# Design review: a minibinder against a bacterial hydrogenase maturation protease

Target, a bacterial hydrogenase maturation protease: MESNGRKPTLVIGVGNRYRSDDGVGPVVASKLGAMNLPSVVACEESGEGAALMEAWKGAEHVIIIDAASSGSLPGTLHTINAQSQRIPSSFFHYSSHAFSVAEAIELARALGQLPPHLMLFGIEGKDFDAGLGLSPEVERSSEEVLRLMTEQLTTSAIGYVPAVGLLFTHVVT

Starting binder: MKIPEGLEVESKDKEEYITFEDGRSVTFDLPKEIEGATEAELMERVKKRALKINETYLKFKNQ

All structures and binding effects here were computed, so they are plausible estimates rather than measurements.

## 1. R24W/R49Y

The binder's R24, on strand 3, hydrogen-bonded to the backbone of target A110. R49, on the binder's helix, lay against target A98 and formed a salt bridge with E103.

This candidate's affinity was estimated to be far lower than that of its parent, the starting design. No reliable bound arrangement emerged. Aromatic rings probably could not replace the arginines' polar contacts, though neither mutation was tested alone.

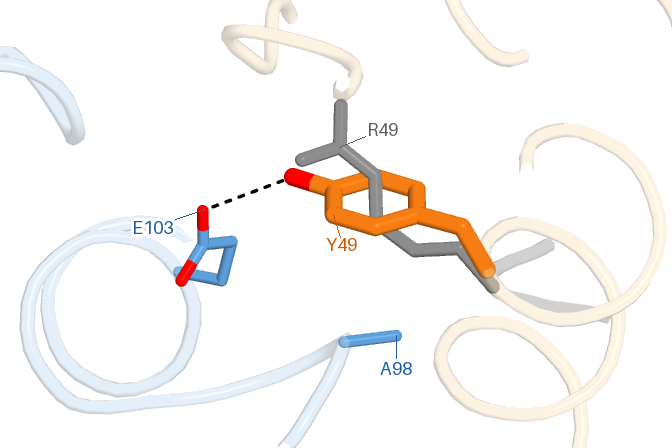
R49Y beside target A98 and E103, with the old side chain gray, the new one orange and target residues blue. Throughout, dashed lines are the polar contacts of just the one model drawn; the discussion ignores those that don't recur across predictions.

## 2. F20I/S25M

The binder's F20, on strand 2, rested on target L107, while S25, on strand 3, only grazed target A110.

With both mutations in place, the binder was predicted to underperform the parent by a wide margin. Neither new residue held a steady contact, and binder V26 and Y57 also lost target L107. Thinner hydrophobic cover over that leucine was a plausible cause.

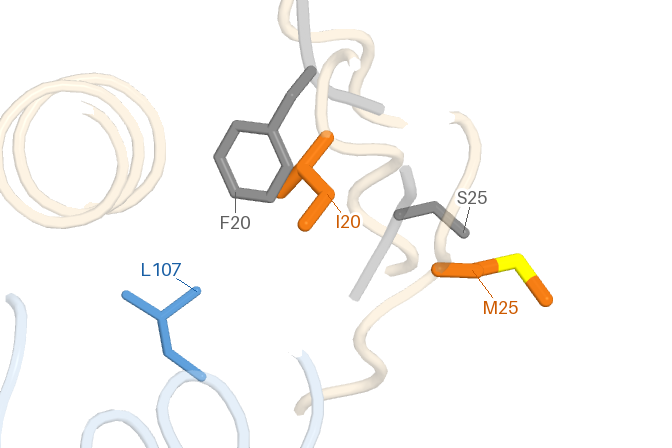
F20I and S25M with target L107.

## 3. I34L/F60R

Binder loop residue I34 brushed target Y94. F60, on the binder's helix, packed against target M53 and E54 and made a backbone hydrogen bond to Q113.

Computed against the parent, the outcome was strongly negative for binding, and the binder could not be placed with confidence. Putting a charge where a ring had met methionine seemed a likelier cause than the conservative loop mutation.

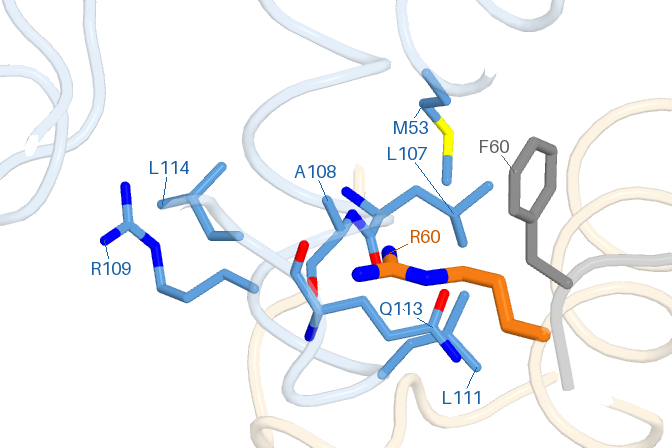
F60R overlaid on the parent's pose, near target M53, L107, L111 and Q113.

## 4. E15D/F60T

The binder's E15, on strand 2, formed a salt bridge with target R86, and its F60 covered target M53 and E54.

Modeling suggested that E15D/F60T greatly loosened binding relative to the parent. The complex was too uncertain to assign contacts. Both mutations shortened side chains, so lost reach, lost packing or both may have been responsible.

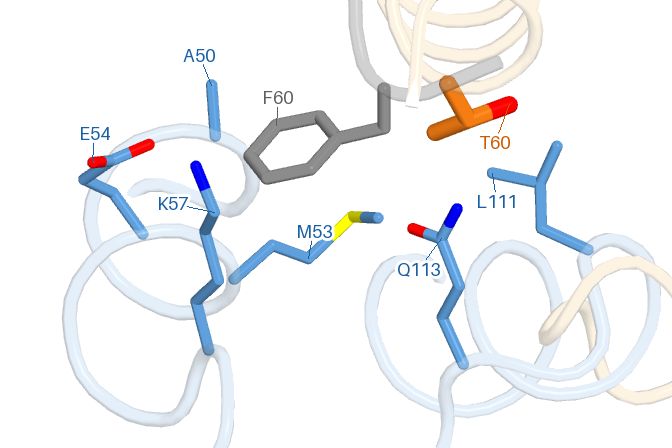
F60T overlaid on the parent's pose, near target M53, E54 and Q113.

## 5. I53Y/Q63Y

I53, on the binder's helix, sat against target F99 and L107. The binder's terminal Q63 hydrogen-bonded to target K57.

Affinity was estimated to be far below the parent's, with no dependable placement on the target. Tyrosine may have been too bulky for the hydrophobic space at position 53, although its effect could not be separated from that of Q63Y.

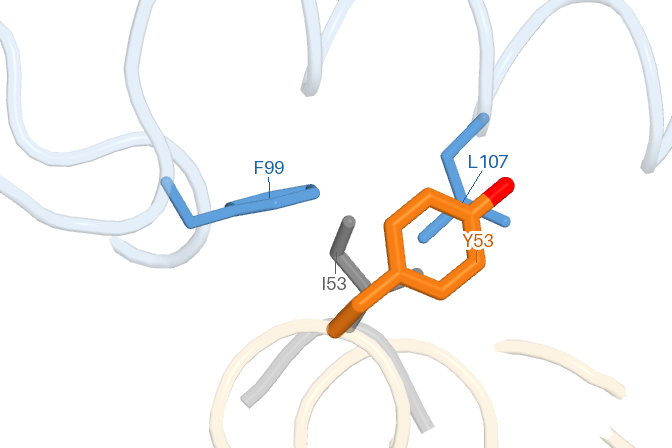
I53Y with target F99 and L107.

## 6. V26I/F28V

Both positions lay on binder strand 3, where V26 touched target L107 and F28 lay across target E103 and E106.

With V26I/F28V in place, the binder was predicted to outbind the parent, and both mutations were carried forward. The new side chains kept the same partners. Binder R49 gained contact with target F99, while binder T27 lost its backbone hydrogen bond to target R86. Beta-branched residues suit strands, and valine may have fitted beside the glutamates more easily than a ring, but the gain belonged to the pair.

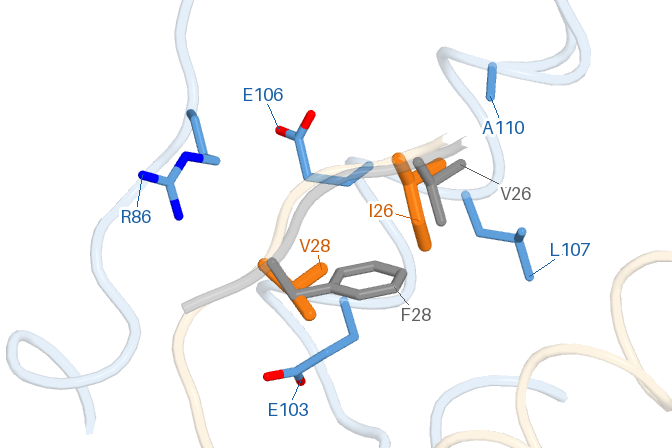
V26I and F28V with target R86, E103, E106, L107 and A110.

## 7. D29N/R49K

The binder's D29, on strand 3, formed a salt bridge with target R86 and hydrogen bonds with S89. Its R49 paired with target E103 and touched A98 and F99.

The computed outcome against the new parent was negative for binding. K49 kept the E103 salt bridge but left F99, and N29 still touched S89 but no longer paired with R86. Neutralizing position 29 was a plausible contributor.

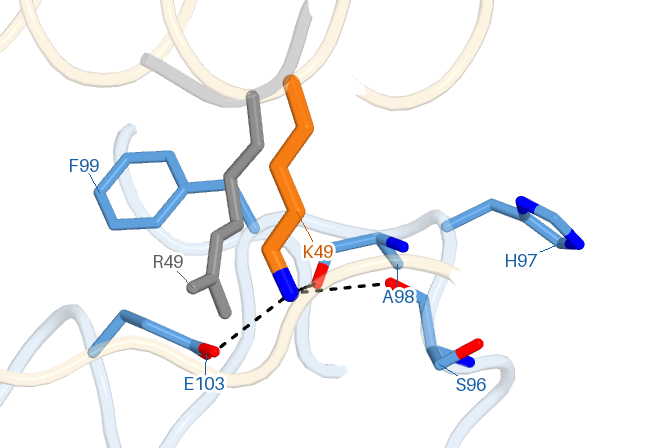
R49K with target S96, A98, F99 and E103.

## 8. F20I

This candidate changed only binder F20, the strand 2 ring resting on target L107.

The modeled complex suggested that F20I loosened binding sharply relative to the parent. Isoleucine made no lasting target contact, presumably because it lacked the ring's reach. This mutation alone could therefore have accounted for the result of candidate 2.

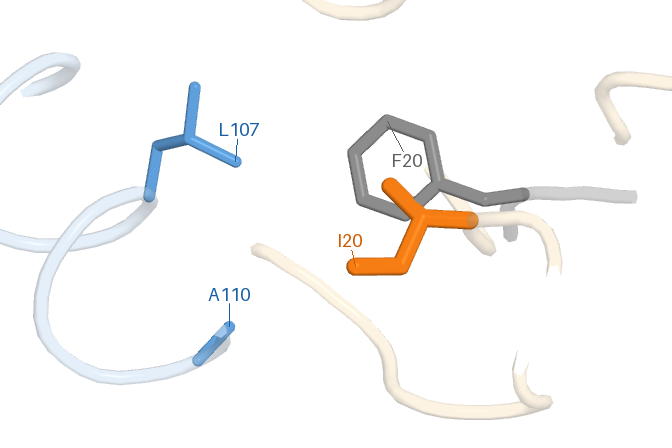
F20I with target L107 and A110.

## 9. E15Q/R49W

Both binder residues formed salt bridges, E15 with target R86 and R49 with target E103.

The candidate's affinity was estimated to be lower than the parent's. Q15 only skimmed R86, while W49 lay against target A98 and hydrogen-bonded to its backbone but lost E103 and F99. Giving up both charge pairs probably outweighed what the indole offered.

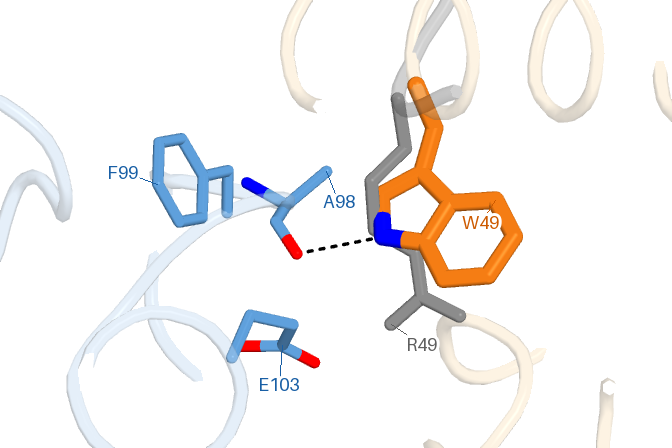
R49W with target A98, F99 and E103.

## 10. D29N/F60M

The binder's D29 engaged target R86 and S89, and its F60 lay against target M53 and E54.

With these mutations, the binder was predicted to fall far short of the parent. N29 again lost the salt bridge, whereas M60 kept the ring's partners. The drop was larger than in candidate 7, hinting that flexible methionine replaced phenylalanine poorly, though the comparison did not isolate it.

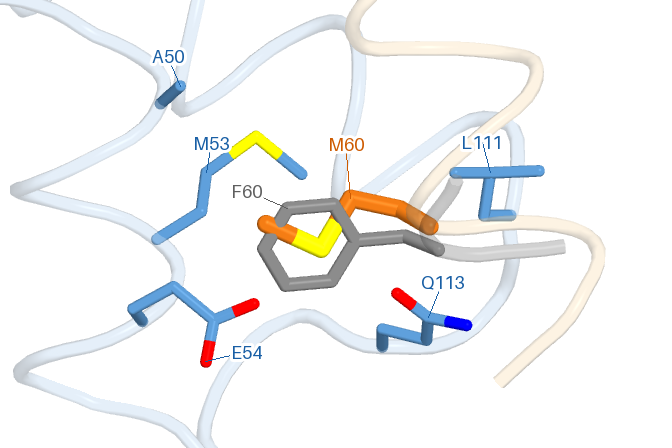
F60M with target M53, E54 and Q113.

## 11. E15D/K32A

Binder E15 paired with target R86. K32, in a binder loop, touched target Y94 and hydrogen-bonded to the backbone of F92.

Computed against the parent, the pair was unfavorable for binding. D15 preserved the salt bridge, but A32 had no stable contact. Losing the lysine's hold on the target loop seemed the simpler explanation.

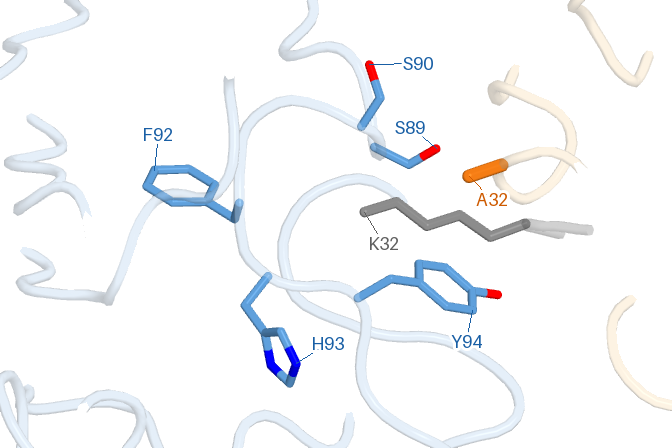
K32A with target F92, H93 and Y94.

## 12. S11V

S11, on binder strand 1, had no consistent contact with the target.

The modeled complex suggested that S11V tightened binding, and this candidate became the parent. Valine made no steady contact either, but binder T27 regained its backbone hydrogen bond to target R86. Direct contacts did not explain the gain; valine's preference for strands may have steadied the sheet.

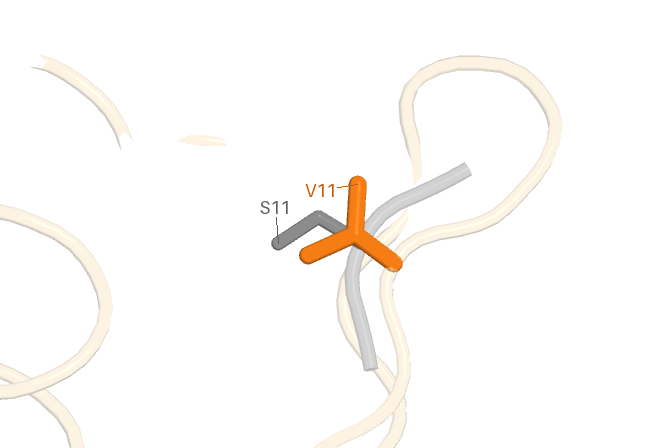
S11V, with no target residue close enough to be drawn.

## 13. D29L/K61Y

Binder D29 bonded to target R86 and the S89 backbone. K61, on the binder's helix, scarcely reached target L111.

Affinity was estimated to be far lower than the parent's. Y61 settled against L111, and L29 against target R86, P88 and S89, but the aspartate's polar bonds disappeared, as did binder T27's bond to R86. Added hydrophobic contact apparently could not compensate.

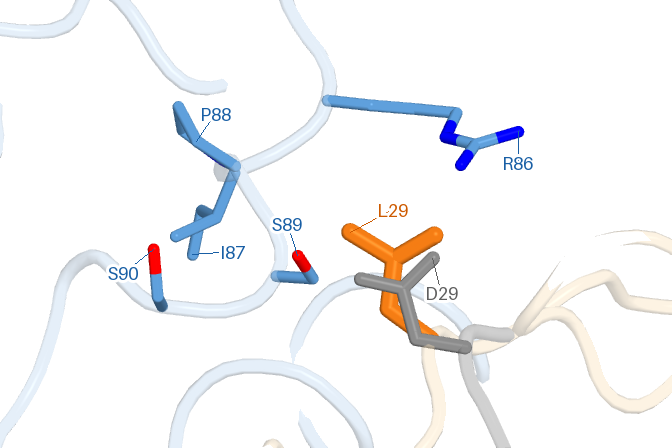
D29L with target R86, P88 and S89.

## 14. R24K/Y57F

In this parent, binder R24 only grazed target A110 and L111. Y57, on the binder's helix, covered target L107 and L111.

With R24K/Y57F in place, the binder was expected to outbind the parent, and both mutations were kept. K24 packed against A110, F57 retained both leucines, and binder I26 shifted from target L107 to E106. Removing a hydroxyl beside the leucines may have helped, as may the lysine's closer fit.

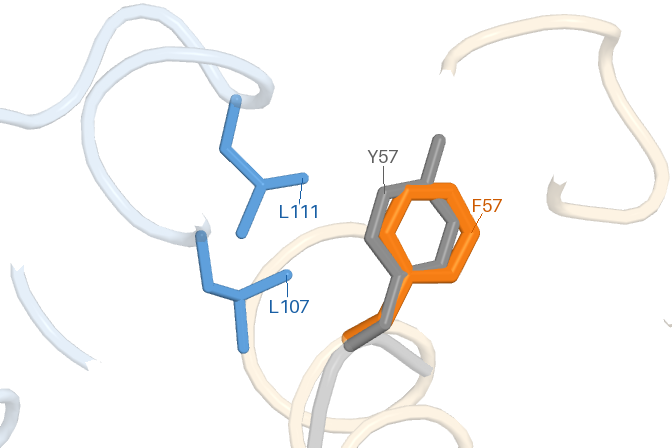
Y57F with target L107 and L111.

## 15. D29P/F57Y

The binder's D29 held target R86 and S89, while its newly installed F57 lay on target L107 and L111.

The computed outcome was strongly negative for binding relative to the parent. Y57 kept both leucines, but P29 touched only target A102. Proline has neither a charge nor a backbone NH and may have distorted the strand, adding to any cost of restoring tyrosine.

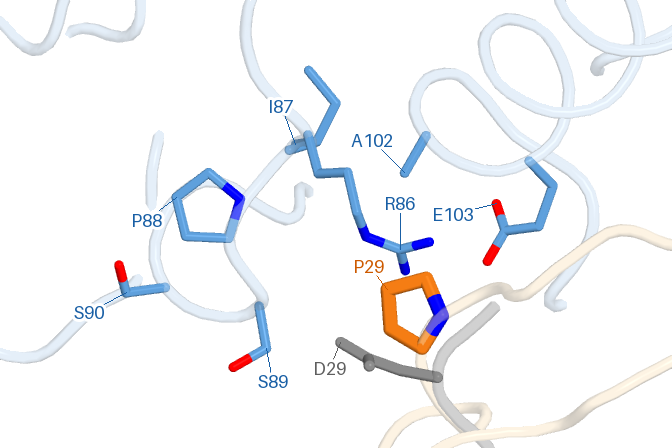
D29P with target R86, S89 and A102.

## 16. V28D/K61S

Binder V28 sat against target E103 and E106, and binder K61 made glancing contact with target L111.

The modeled complex suggested much looser binding than the parent's. S61 remained peripheral. D28 gained a salt bridge with target R86 and hydrogen bonds with S89, but lay close to the like-charged E103. Binder T27 lost its bond to R86, and binder R49 lost target F99. Repulsion and the disturbed neighboring contacts probably outweighed the new bonds.

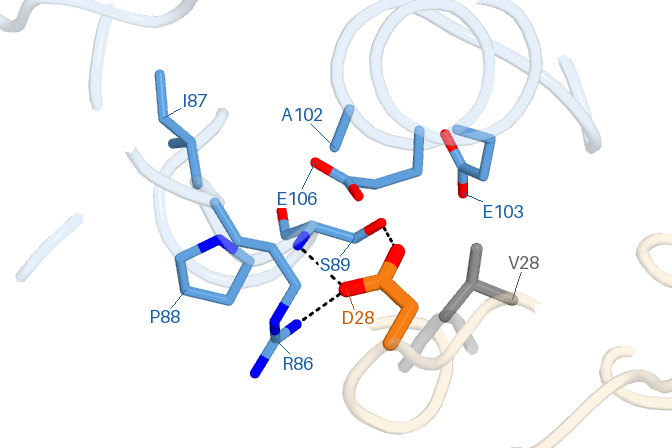
V28D with target R86, S89, E103 and E106.

## 17. D29W/Q63W

The binder's D29 bonded to target R86 and S89, and its Q63 to target K57.

Affinity was estimated to be below the parent's. W29 spread over target R86, P88 and S89 and hydrogen-bonded to the I87 backbone, while W63 rested on target K57 and Q113. The extra surface apparently did not repay the lost salt bridge and original hydrogen bonds.

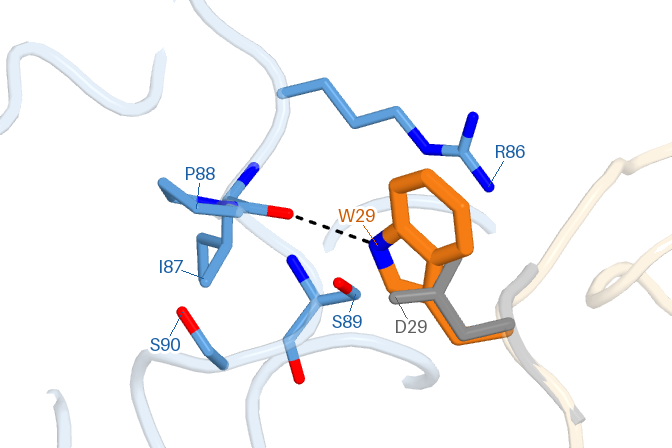
D29W with target R86, I87, P88 and S89.

## 18. D29T/K52F

Binder D29 engaged target R86 and S89, while K52, on the binder's helix, leaned on target F99.

With D29T/K52F in place, the binder was predicted to underperform the parent. F52 touched target E48 and F99, but T29 kept only its packing against S89. As with the other replacements for D29, the missing salt bridge was a likely contributor.

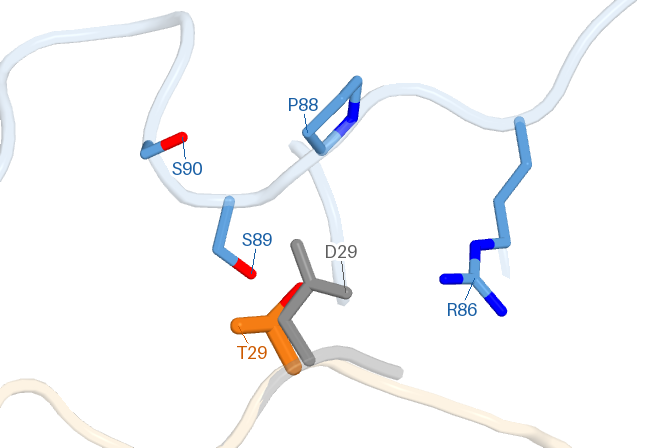
D29T with target R86, P88, S89 and S90.

## The best design and what the predictions favored

Candidate 14 was the best overall. It carried S11V/R24K/V26I/F28V/Y57F and was predicted to bind far better than the starting design.

Final binder: MKIPEGLEVEVKDKEEYITFEDGKSITVDLPKEIEGATEAELMERVKKRALKINETFLKFKNQ

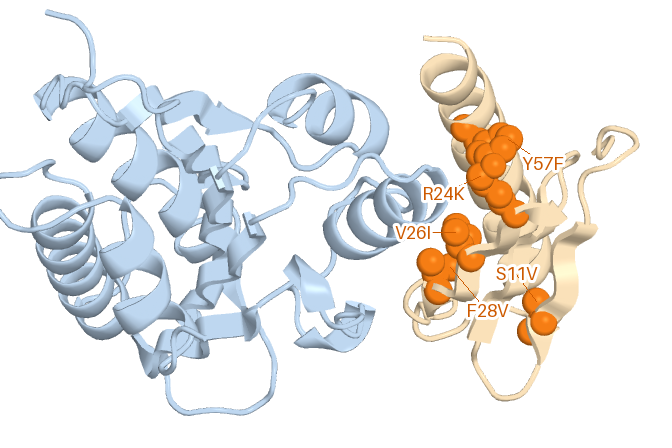
The final complex, with the target pale blue, the binder pale orange and side chains that differ from the start as orange spheres.

The predictions favored hydrophobic cover over the target's helical face and adjoining loop: binder F20 on target L107, I53 on F99 and L107, F57 on L107 and L111, and F60 on M53. The ring at position 20 had the clearest support, from a single mutation. Binder T56 also sat in this patch but was never varied.

Around that patch, they favored complementary charges, with acids at binder positions 15 and 29 for target R86 and arginine at 49 for target E103. Every candidate that replaced D29 or R49 was predicted to bind worse, although each carried a second mutation. Binder K24, K32 and Q63 supplied edge contacts with target A110, Y94 and K57, respectively.

In the binder's sheet, the predictions favored beta-branched hydrophobic residues at 11, 26 and 28. They argued against an acid at 28 beside target E103, a bulky ring at 53, removing the rings at 20 or 60, and trading salt bridges for hydrophobic bulk.